# A nanobody against bacterial acyl carrier protein

The surface this nanobody covered ran along the C-terminal helix of a bacterial acyl carrier protein, taking in the loop before it and the start of the first helix. It was a largely acidic patch, with small side chains between the aspartates and an arginine toward one end.

Target sequence: MNAKTPPPTDEELLQGIAEVARQHLDFDGELTMDTPLIEAMKLDSLRLLTLVVELEDRFLVCLEEGDEDGVETVGDLVAVLRSRLA

Starting nanobody: QVQLVESGGGLVQAEGSLRLSCLVSGDISNVYYIGWYRQAPGKQREFVARIFSDGGISYADSVRGRFTISKDNSKKTLYLQMGSLQPEDTAVYYCRLLSGGSYWGQGTQVTVSS

This is the structural model for those sequences.
Amino acid sequence: MNAKTPPPTDEELLQGIAEVARQHLDFDGELTMDTPLIEAMKLDSLRLLTLVVELEDRFLVCLEEGDEDGVETVGDLVAVLRSRLA
Amino acid sequence: QVQLVESGGGLVQAEGSLRLSCLVSGDISNVYYIGWYRQAPGKQREFVARIFSDGGISYADSVRGRFTISKDNSKKTLYLQMGSLQPEDTAVYYCRLLSGGSYWGQGTQVTVSS
């Protein structure tokens, strides 16, 4: 029997994204829900994969192929994570 | 595929109210959120409000308390109720759907006169 835990808040997800970016992508700037991911974190294909893998580990979720499509901002990424945690 | 059509824009005096609608048509699956953005003349497009797939709602700080986002799934329509409008709210308002791709409407003009 598994107890349900409440889903992370937007702030918890944002903080987790910031921590992963700091630890694995050397990013130390500010993040808001509107922050453009590619420009802010200097993402290329490898850095994006790193971000995804580390977020999956941090939040214990599995992202499916194509979940990254159309994601432009931190808020978009938060929305994808929320969908998989729900 | 997916089409988004905004309506309800217009000219309104400061402190007035306006309701925008966004009709969604086409095959929609794996929705992450649906929401509103706006672009004022000479500025970059900015986030206004969104409804996440789990029903959660987020607002930009500049509109919190004045705007209300809602949806009617039976009518496939997203709404933005805008109150206490100010000249700074003048912009083209766009509906956006994130669902394994990014879809935008053509926009509807909102003009707030003082």

All structures and binding effects here came from computation and should not be taken as experimental results. Residues are numbered sequentially along each chain, not by an antibody scheme. Every edit was on the binder, and each mutant was built on and compared with the parent, meaning the best design up to that point.

## CDR2 and CDR3 along the C-terminal helix

F52I changed a CDR2 phenylalanine that lay against target D10, A79 and R82. Modelled in complex with the target, the mutant was seemingly a weaker binder. It had no reliable placement, so no new contacts could be read. A flat ring can cover an alanine and lie along an arginine side chain, and the shorter, branched isoleucine probably could not span that surface.

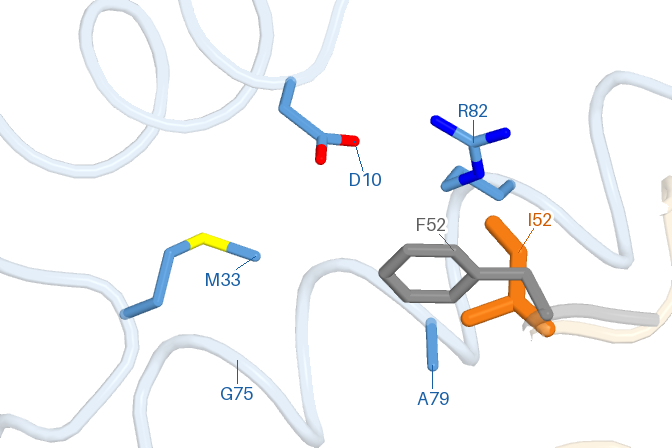
F52I overlaid on the parent's pose near target D10, A79 and R82, with the old side chain gray, the new one orange and target residues blue. Each close-up shows one of several predicted models, with close polar atoms joined by dashes; some don't hold up in repeat predictions, and the text doesn't count them.

L98P replaced the CDR3 leucine that rested on target G70 and D76. In a word, the prediction was worse. The model did not settle on a binding position. Proline reaches less far than leucine and constrains the backbone, so it may have both uncovered the contact and bent the loop.

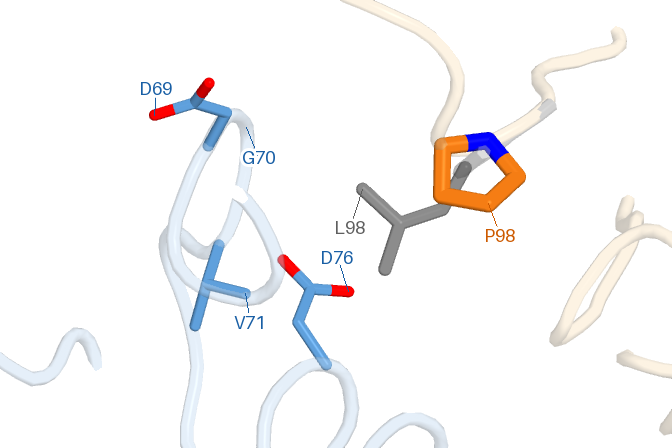
L98P overlaid on the parent's pose, with target D69, G70 and D76.

F52E put an acid in place of the ring that covered target D10, A79 and R82. With this edit, binding was predicted to be poorer, and the docking was uncertain. Glutamate might in principle have paired with target R82, but it would also have brought negative charge near D10 and left A79 without its aromatic cover.

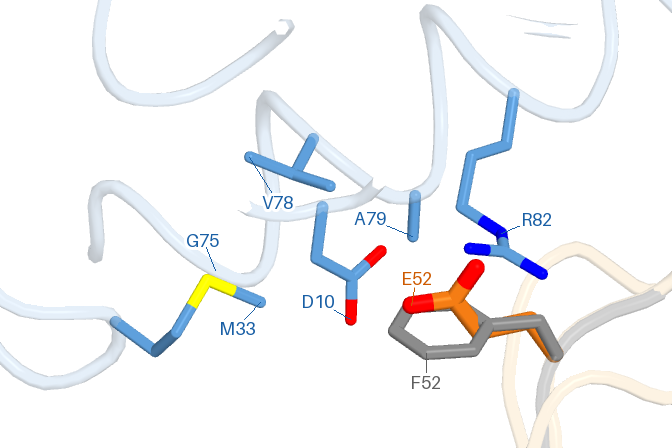
F52E overlaid on the parent's pose, with target D10, A79 and R82.

D54Y exchanged the CDR2 aspartate that formed a salt bridge with target R82. Relative to the parent, it weakened the predicted association. No dependable complex emerged. Tyrosine can stack on arginine but cannot balance its charge, and the missing ion pair was the simplest explanation.

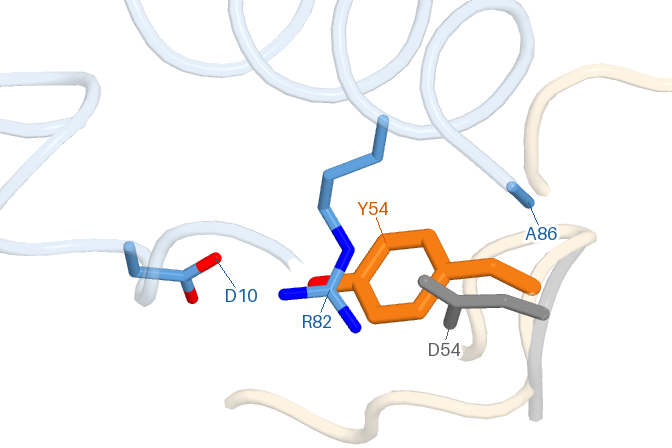
D54Y overlaid on the parent's pose, with target D10, R82 and A86.

L98Y placed an aromatic ring where leucine had touched target G70 and D76. Computed binding fell below the parent's, with no trustworthy pose. Taken with the proline mutant, this suggested a snug site that suited leucine's size and shape. The starting design remained the parent.

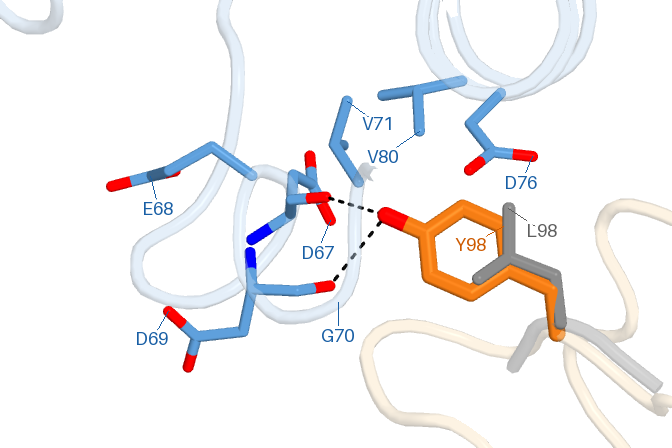
L98Y, with target D67, G70, D76 and V80.

## CDR1 and CDR2 between target D67 and D10

Y32K and F52Y were made together. In CDR1, Y32 had hydrogen-bonded to target D67 and lain against D67, A79, V80 and S83, while F52 had covered D10, A79 and R82. The modelled mutant appeared to be a far stronger binder and became the parent.

K32 kept those packing partners and formed a salt bridge with target D67, although it also came near the like charge of target R84. Y52 kept the ring's contacts and added a hydrogen bond to target D10. Each edit thus seemed to offer an aspartate a better partner while preserving the packing, but their shares of the gain could not be separated.

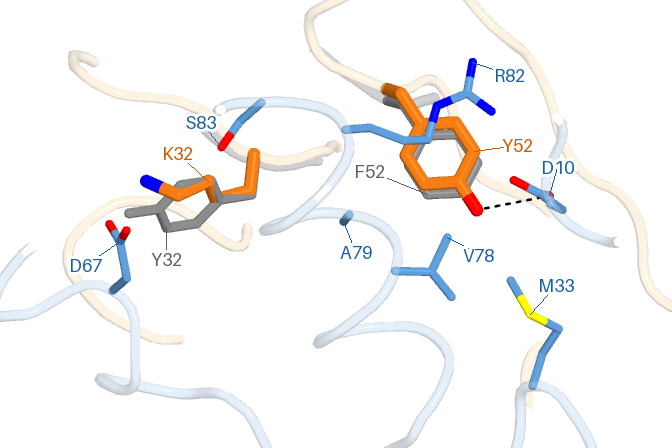
Y32K and F52Y, with target D10, D67, A79, R82 and S83.

K32R and Y52H altered the lysine paired with target D67 and the tyrosine bonded to target D10. The predicted verdict was much worse, and the binder could not be placed with confidence. Arginine kept the charge, but its broader head may have fitted poorly near target R84. Histidine offered a smaller ring that probably fell short of D10. Either edit could have been responsible.

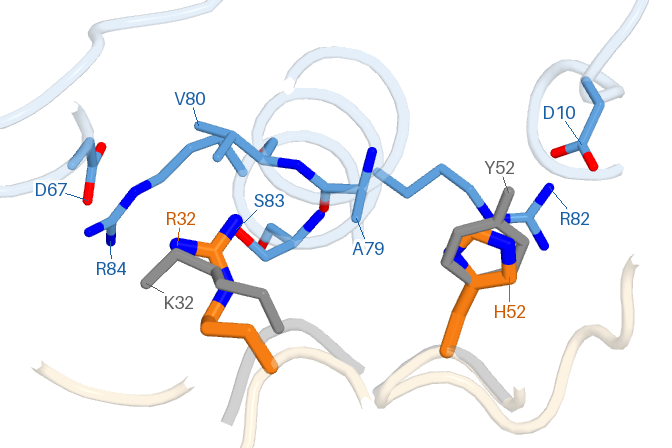
K32R and Y52H overlaid on the parent's pose, with target D10, D67, R82 and R84.

Y52R and S53Y changed the tyrosine on target D10, A79 and R82 along with its neighbour, a serine that only grazed target S83. Binding was expected to be far poorer, and no clear pose was found. An arginine at 52 would have faced target R82, and a tyrosine at 53 may have crowded the end of the helix.

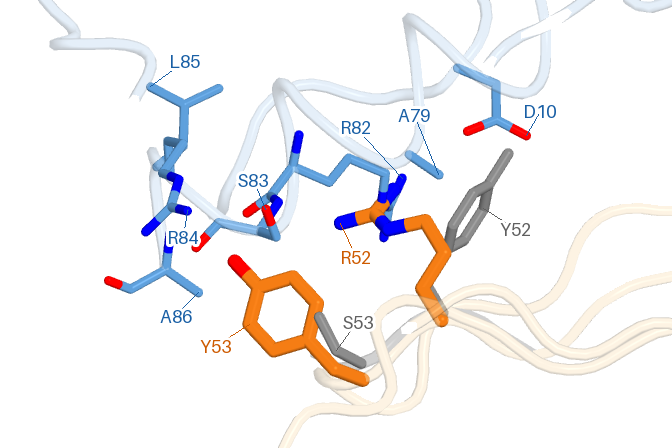
Y52R and S53Y overlaid on the parent's pose, with target D10, A79, R82 and S83.

## The CDR3 turn and the adjoining helix face

L98K and G100S replaced the leucine on target G70 and D76 and a glycine that only brushed target D69. The pair greatly weakened the modelled association, leaving the binder's position unresolved. Lysine might have seemed a natural partner for target D76, but the result fitted the earlier signs that position 98 favored leucine. The serine may also have contributed.

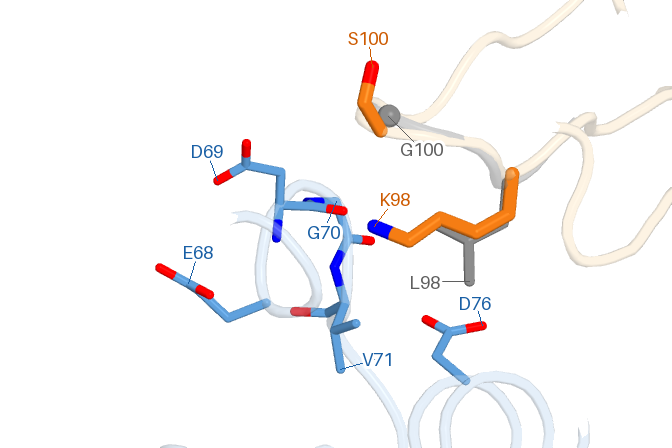
L98K and G100S overlaid on the parent's pose, with target D69, G70 and D76.

Y33F and G100K came next. In the starting complex, Y33 of CDR1 had hydrogen-bonded to target D76 and packed against D76 and A79, while G100 lay at the fringe of target D69. Predicted binding rose above the parent's, and both edits were carried forward.

F33 retained only the contact with target A79, and K100 still scarcely reached D69. Elsewhere, framework F47 and CDR2 R50 settled against target M33, and R50 regained a salt bridge with target D76 that it had made in the starting design. Removing the hydroxyl may have let the binder reseat, or the lysine may have added general attraction to an acidic surface. Neither edit was tested alone.

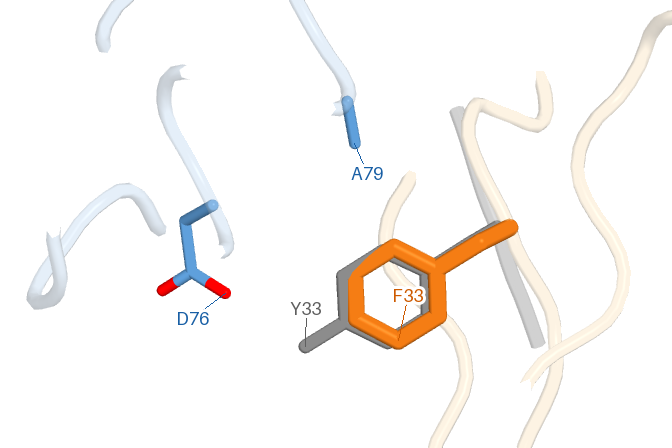
Y33F, with target D76 and A79.

S99G removed a CDR3 serine side chain that had only slight contact with target D69. In the modelled complex this mutant looked a stronger binder, and it became the parent. G99 was just as peripheral. Binder K32 no longer sat close to target R84, but R50 lost its salt bridge to target D76, and D54 lost its packing on target R82 while keeping the ion pair. These shifts did not clearly explain the gain, though glycine may have let the turn adopt a more comfortable shape.

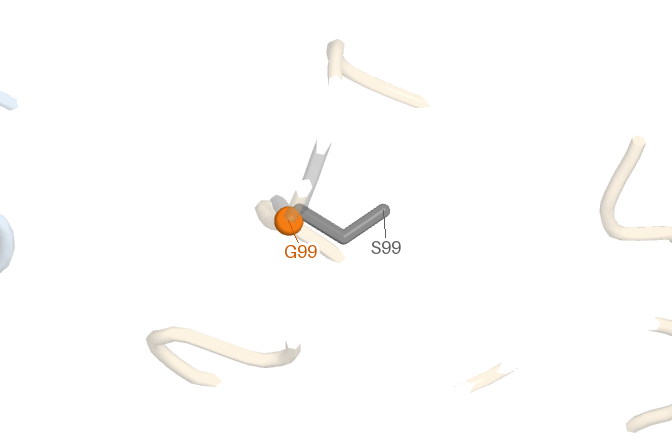
S99G, with no target residue near enough to be drawn.

D54R and S102L changed the aspartate paired with target R82 and a CDR3 serine resting on target G70. The prediction, in short, was much worse, with no credible docking. Reversing the charge at 54 would have set one arginine against another, consistent with the earlier cost of losing that acid. Leucine may also have been too bulky against target G70.

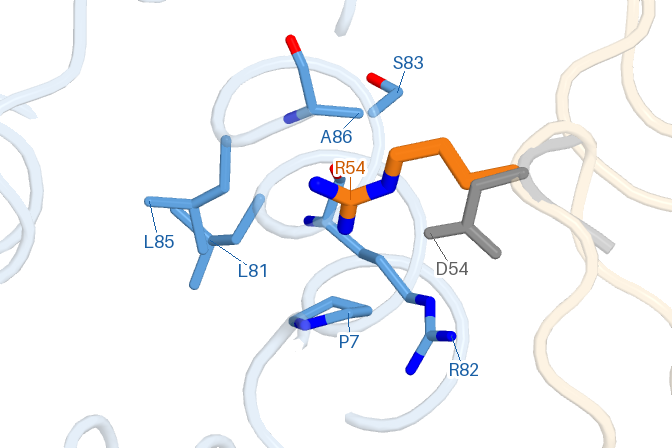
D54R overlaid on the parent's pose, with target P7, R82 and A86.

## CDR2 from target M33 to the first helix

R50H and D54W replaced two charged residues. R50 had packed on target M33 and hydrogen-bonded to the backbone of target G75, and D54 had held the salt bridge to R82. With both edits, binding was predicted to be far poorer. H50 hardly reached M33 or G75, and W54 lay against target A86 instead of pairing with R82. Two specific polar contacts had been traded for a patch of packing at the end of the chain, which probably could not replace them.

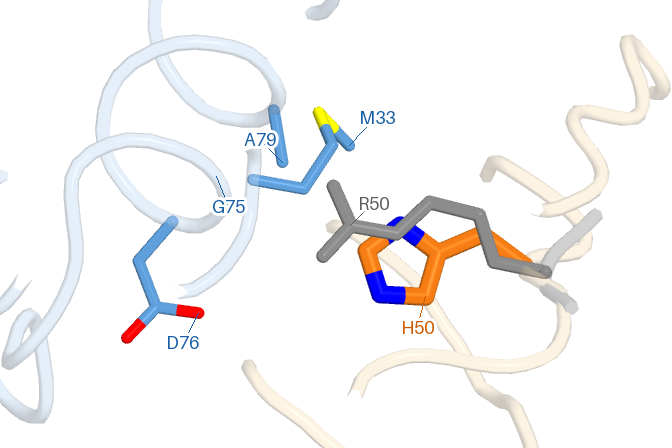
R50H, with target M33, G75, D76 and A79.

F33S and G56Y shrank the ring on target A79 and enlarged a CDR2 glycine that only skimmed target R82. The predicted association was about the same as the parent's, and the parent was retained.

S33 was left with little contact to A79, while Y56 spread over target P7, T9, D10 and R82 and hydrogen-bonded to the D10 backbone. Binder K32, Y52 and D54 picked up packing on target A79, V78 and P7, respectively. However, R50 lost its hold on target M33 and G75, and Y52 lost its hydrogen bond to D10. Gains and losses may have cancelled, so the value of Y56 alone remained open.

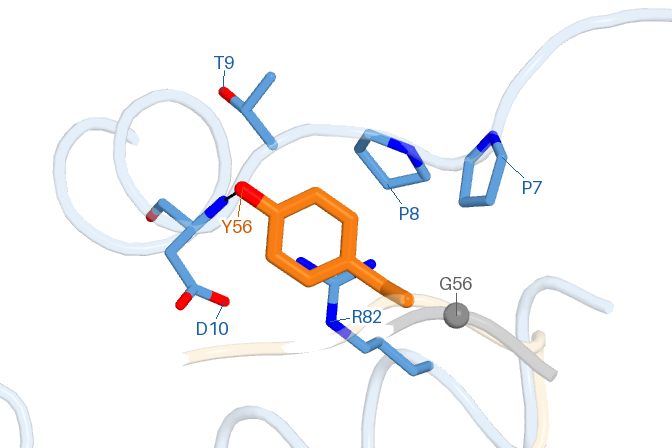
G56Y, with target P7, T9, D10 and R82.

R50E reversed the charge of the arginine that touched target M33 and the G75 backbone. Computed binding dropped far below the parent's, and the model found no convincing arrangement. Glutamate could not have donated the same hydrogen bond and would have sat near target D76. Along with the histidine mutant, this pointed to a need for a long, positive side chain at 50.

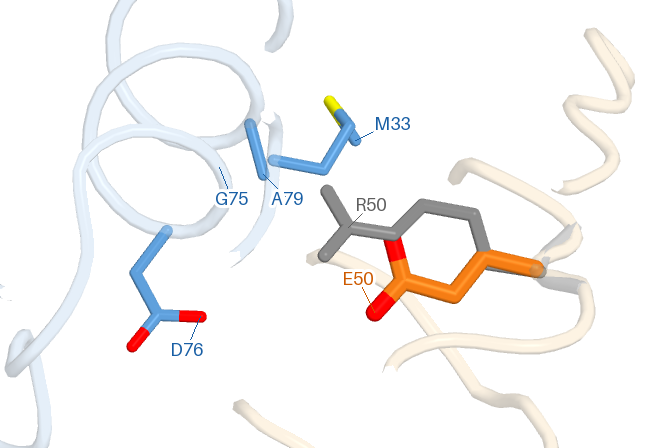
R50E overlaid on the parent's pose, with target M33, G75 and D76.

## The acidic loop and the helix beside it

G101L added a side chain to a CDR3 glycine at the edge of target D69 and G70. The modelled mutant seemed a much weaker binder. L101 only grazed D69 and no longer reached G70. So small a change in contacts did not account for the loss, and the turn may have depended on backbone angles that glycine adopts most easily.

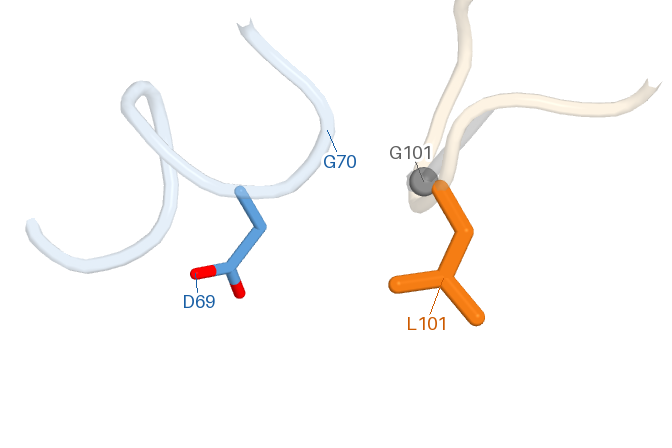
G101L, with target D69 and G70.

G101Y put a ring at the same glycine beside target D69 and G70. Here the prediction came out far worse. Y101 likewise made only marginal contact with D69. Binder F47 and R50 came off target M33, and K32 moved back near target R84, although K32 and F33 gained packing on target A79 and D76, respectively. Both results at 101 were consistent with added bulk disturbing the turn while gaining little surface.

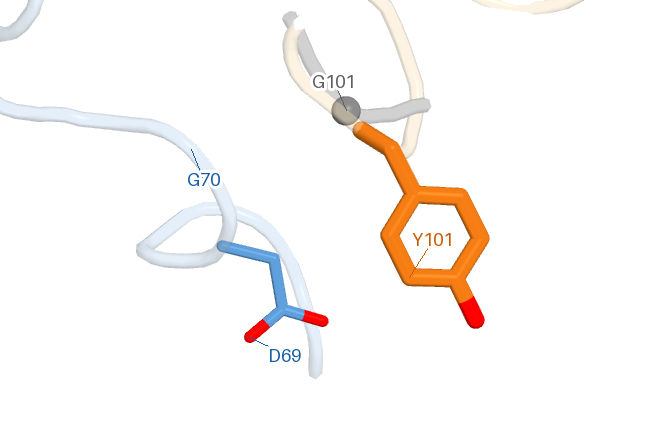
G101Y, with target D69 and G70.

K32Y and Y52F restored two starting residues. In the parent, K32 formed a salt bridge with target D67 and packed on V80, and Y52 hydrogen-bonded to target D10 while covering D10, A79 and R82. Binding was expected to be much poorer with these reversions.

Y32 hydrogen-bonded to target D67 and R84 and packed broadly on the helix, but the ion pair was gone, and F52 lost D10 altogether. Binder K100 found target E64, E65 and G66, while F47 and R50 left target M33 and F47 lost its backbone hydrogen bond to target D34. The new contacts evidently did not compensate. This supported K32 and Y52 as a pair without showing which mattered more.

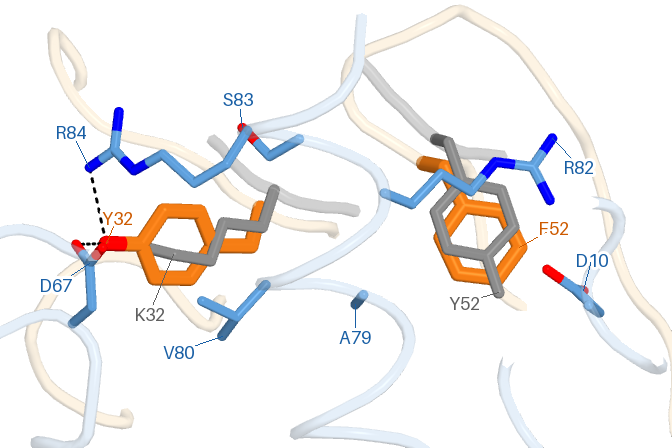
K32Y and Y52F, with target D10, D67, A79, R82 and R84.

Y52F and G99F removed the hydroxyl bonded to target D10 and enlarged the glycine at the margin of target D69. Compared with the parent, they sharply weakened the predicted association. F52 packed on target D10, V78, A79 and R82 without the hydrogen bond, and F99 remained almost clear of D69. Binder F33 and R50 gained packing on target D76 and G75, respectively, but the contacts with target M33 and D34 were lost and K32 again approached target R84. The missing hydroxyl, a less accommodating turn or both could have been the cause.

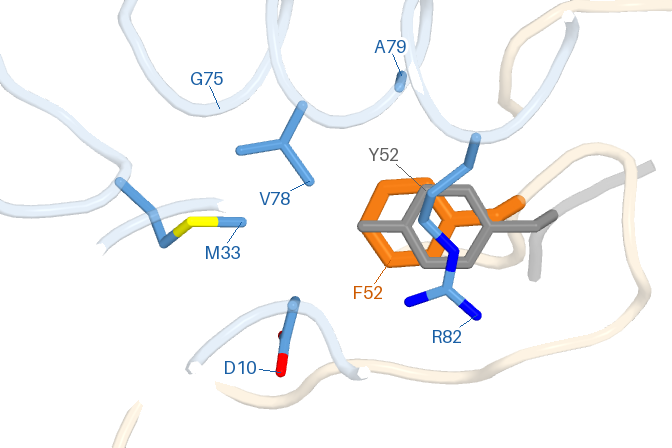
Y52F, with target D10, V78, A79 and R82.

## What this target wants from a binder

The best design was the parent established by S99G, carrying Y32K, Y33F, F52Y, S99G and G100K. It was predicted to bind far better than the starting nanobody, with a confidently modelled interface.

Final nanobody: QVQLVESGGGLVQAEGSLRLSCLVSGDISNVKFIGWYRQAPGKQREFVARIYSDGGISYADSVRGRFTISKDNSKKTLYLQMGSLQPEDTAVYYCRLLGKGSYWGQGTQVTVSS

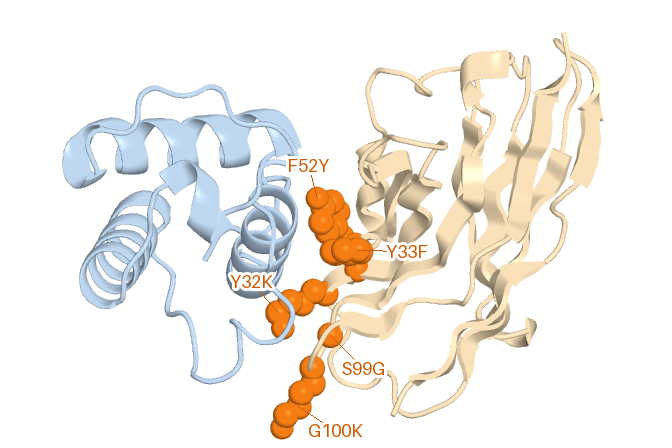
The whole final complex, with the target pale blue, the binder pale orange and the side chains that differ from the start shown as orange spheres.

The predictions favored matching the target's charges individually. Binder K32 paired with target D67, D54 with target R82, and R96 with target D76. R96 also hydrogen-bonded to the target G70 backbone, though it was never varied. Position 50 favored arginine, which reached the target G75 backbone and joined F47 on target M33.

Between the charges, the models favored close-fitting side chains. Position 52 did best with a six-membered aromatic ring over target A79 and R82, and the strongest designs used tyrosine, whose hydroxyl reached target D10. Leucine at 98 and serine at 102 covered target G70, and F33 rested on target A79. The CDR3 turn favored glycine at 99 and 101, although neither made much contact, and it accepted lysine at 100.

The predictions argued against acids at 50 or 52, loss of the acid at 54, any of the tested replacements for L98, and bulk at 101 or, less certainly, 99. Extra contacts did not by themselves improve predicted binding when the established ones were given up to make them.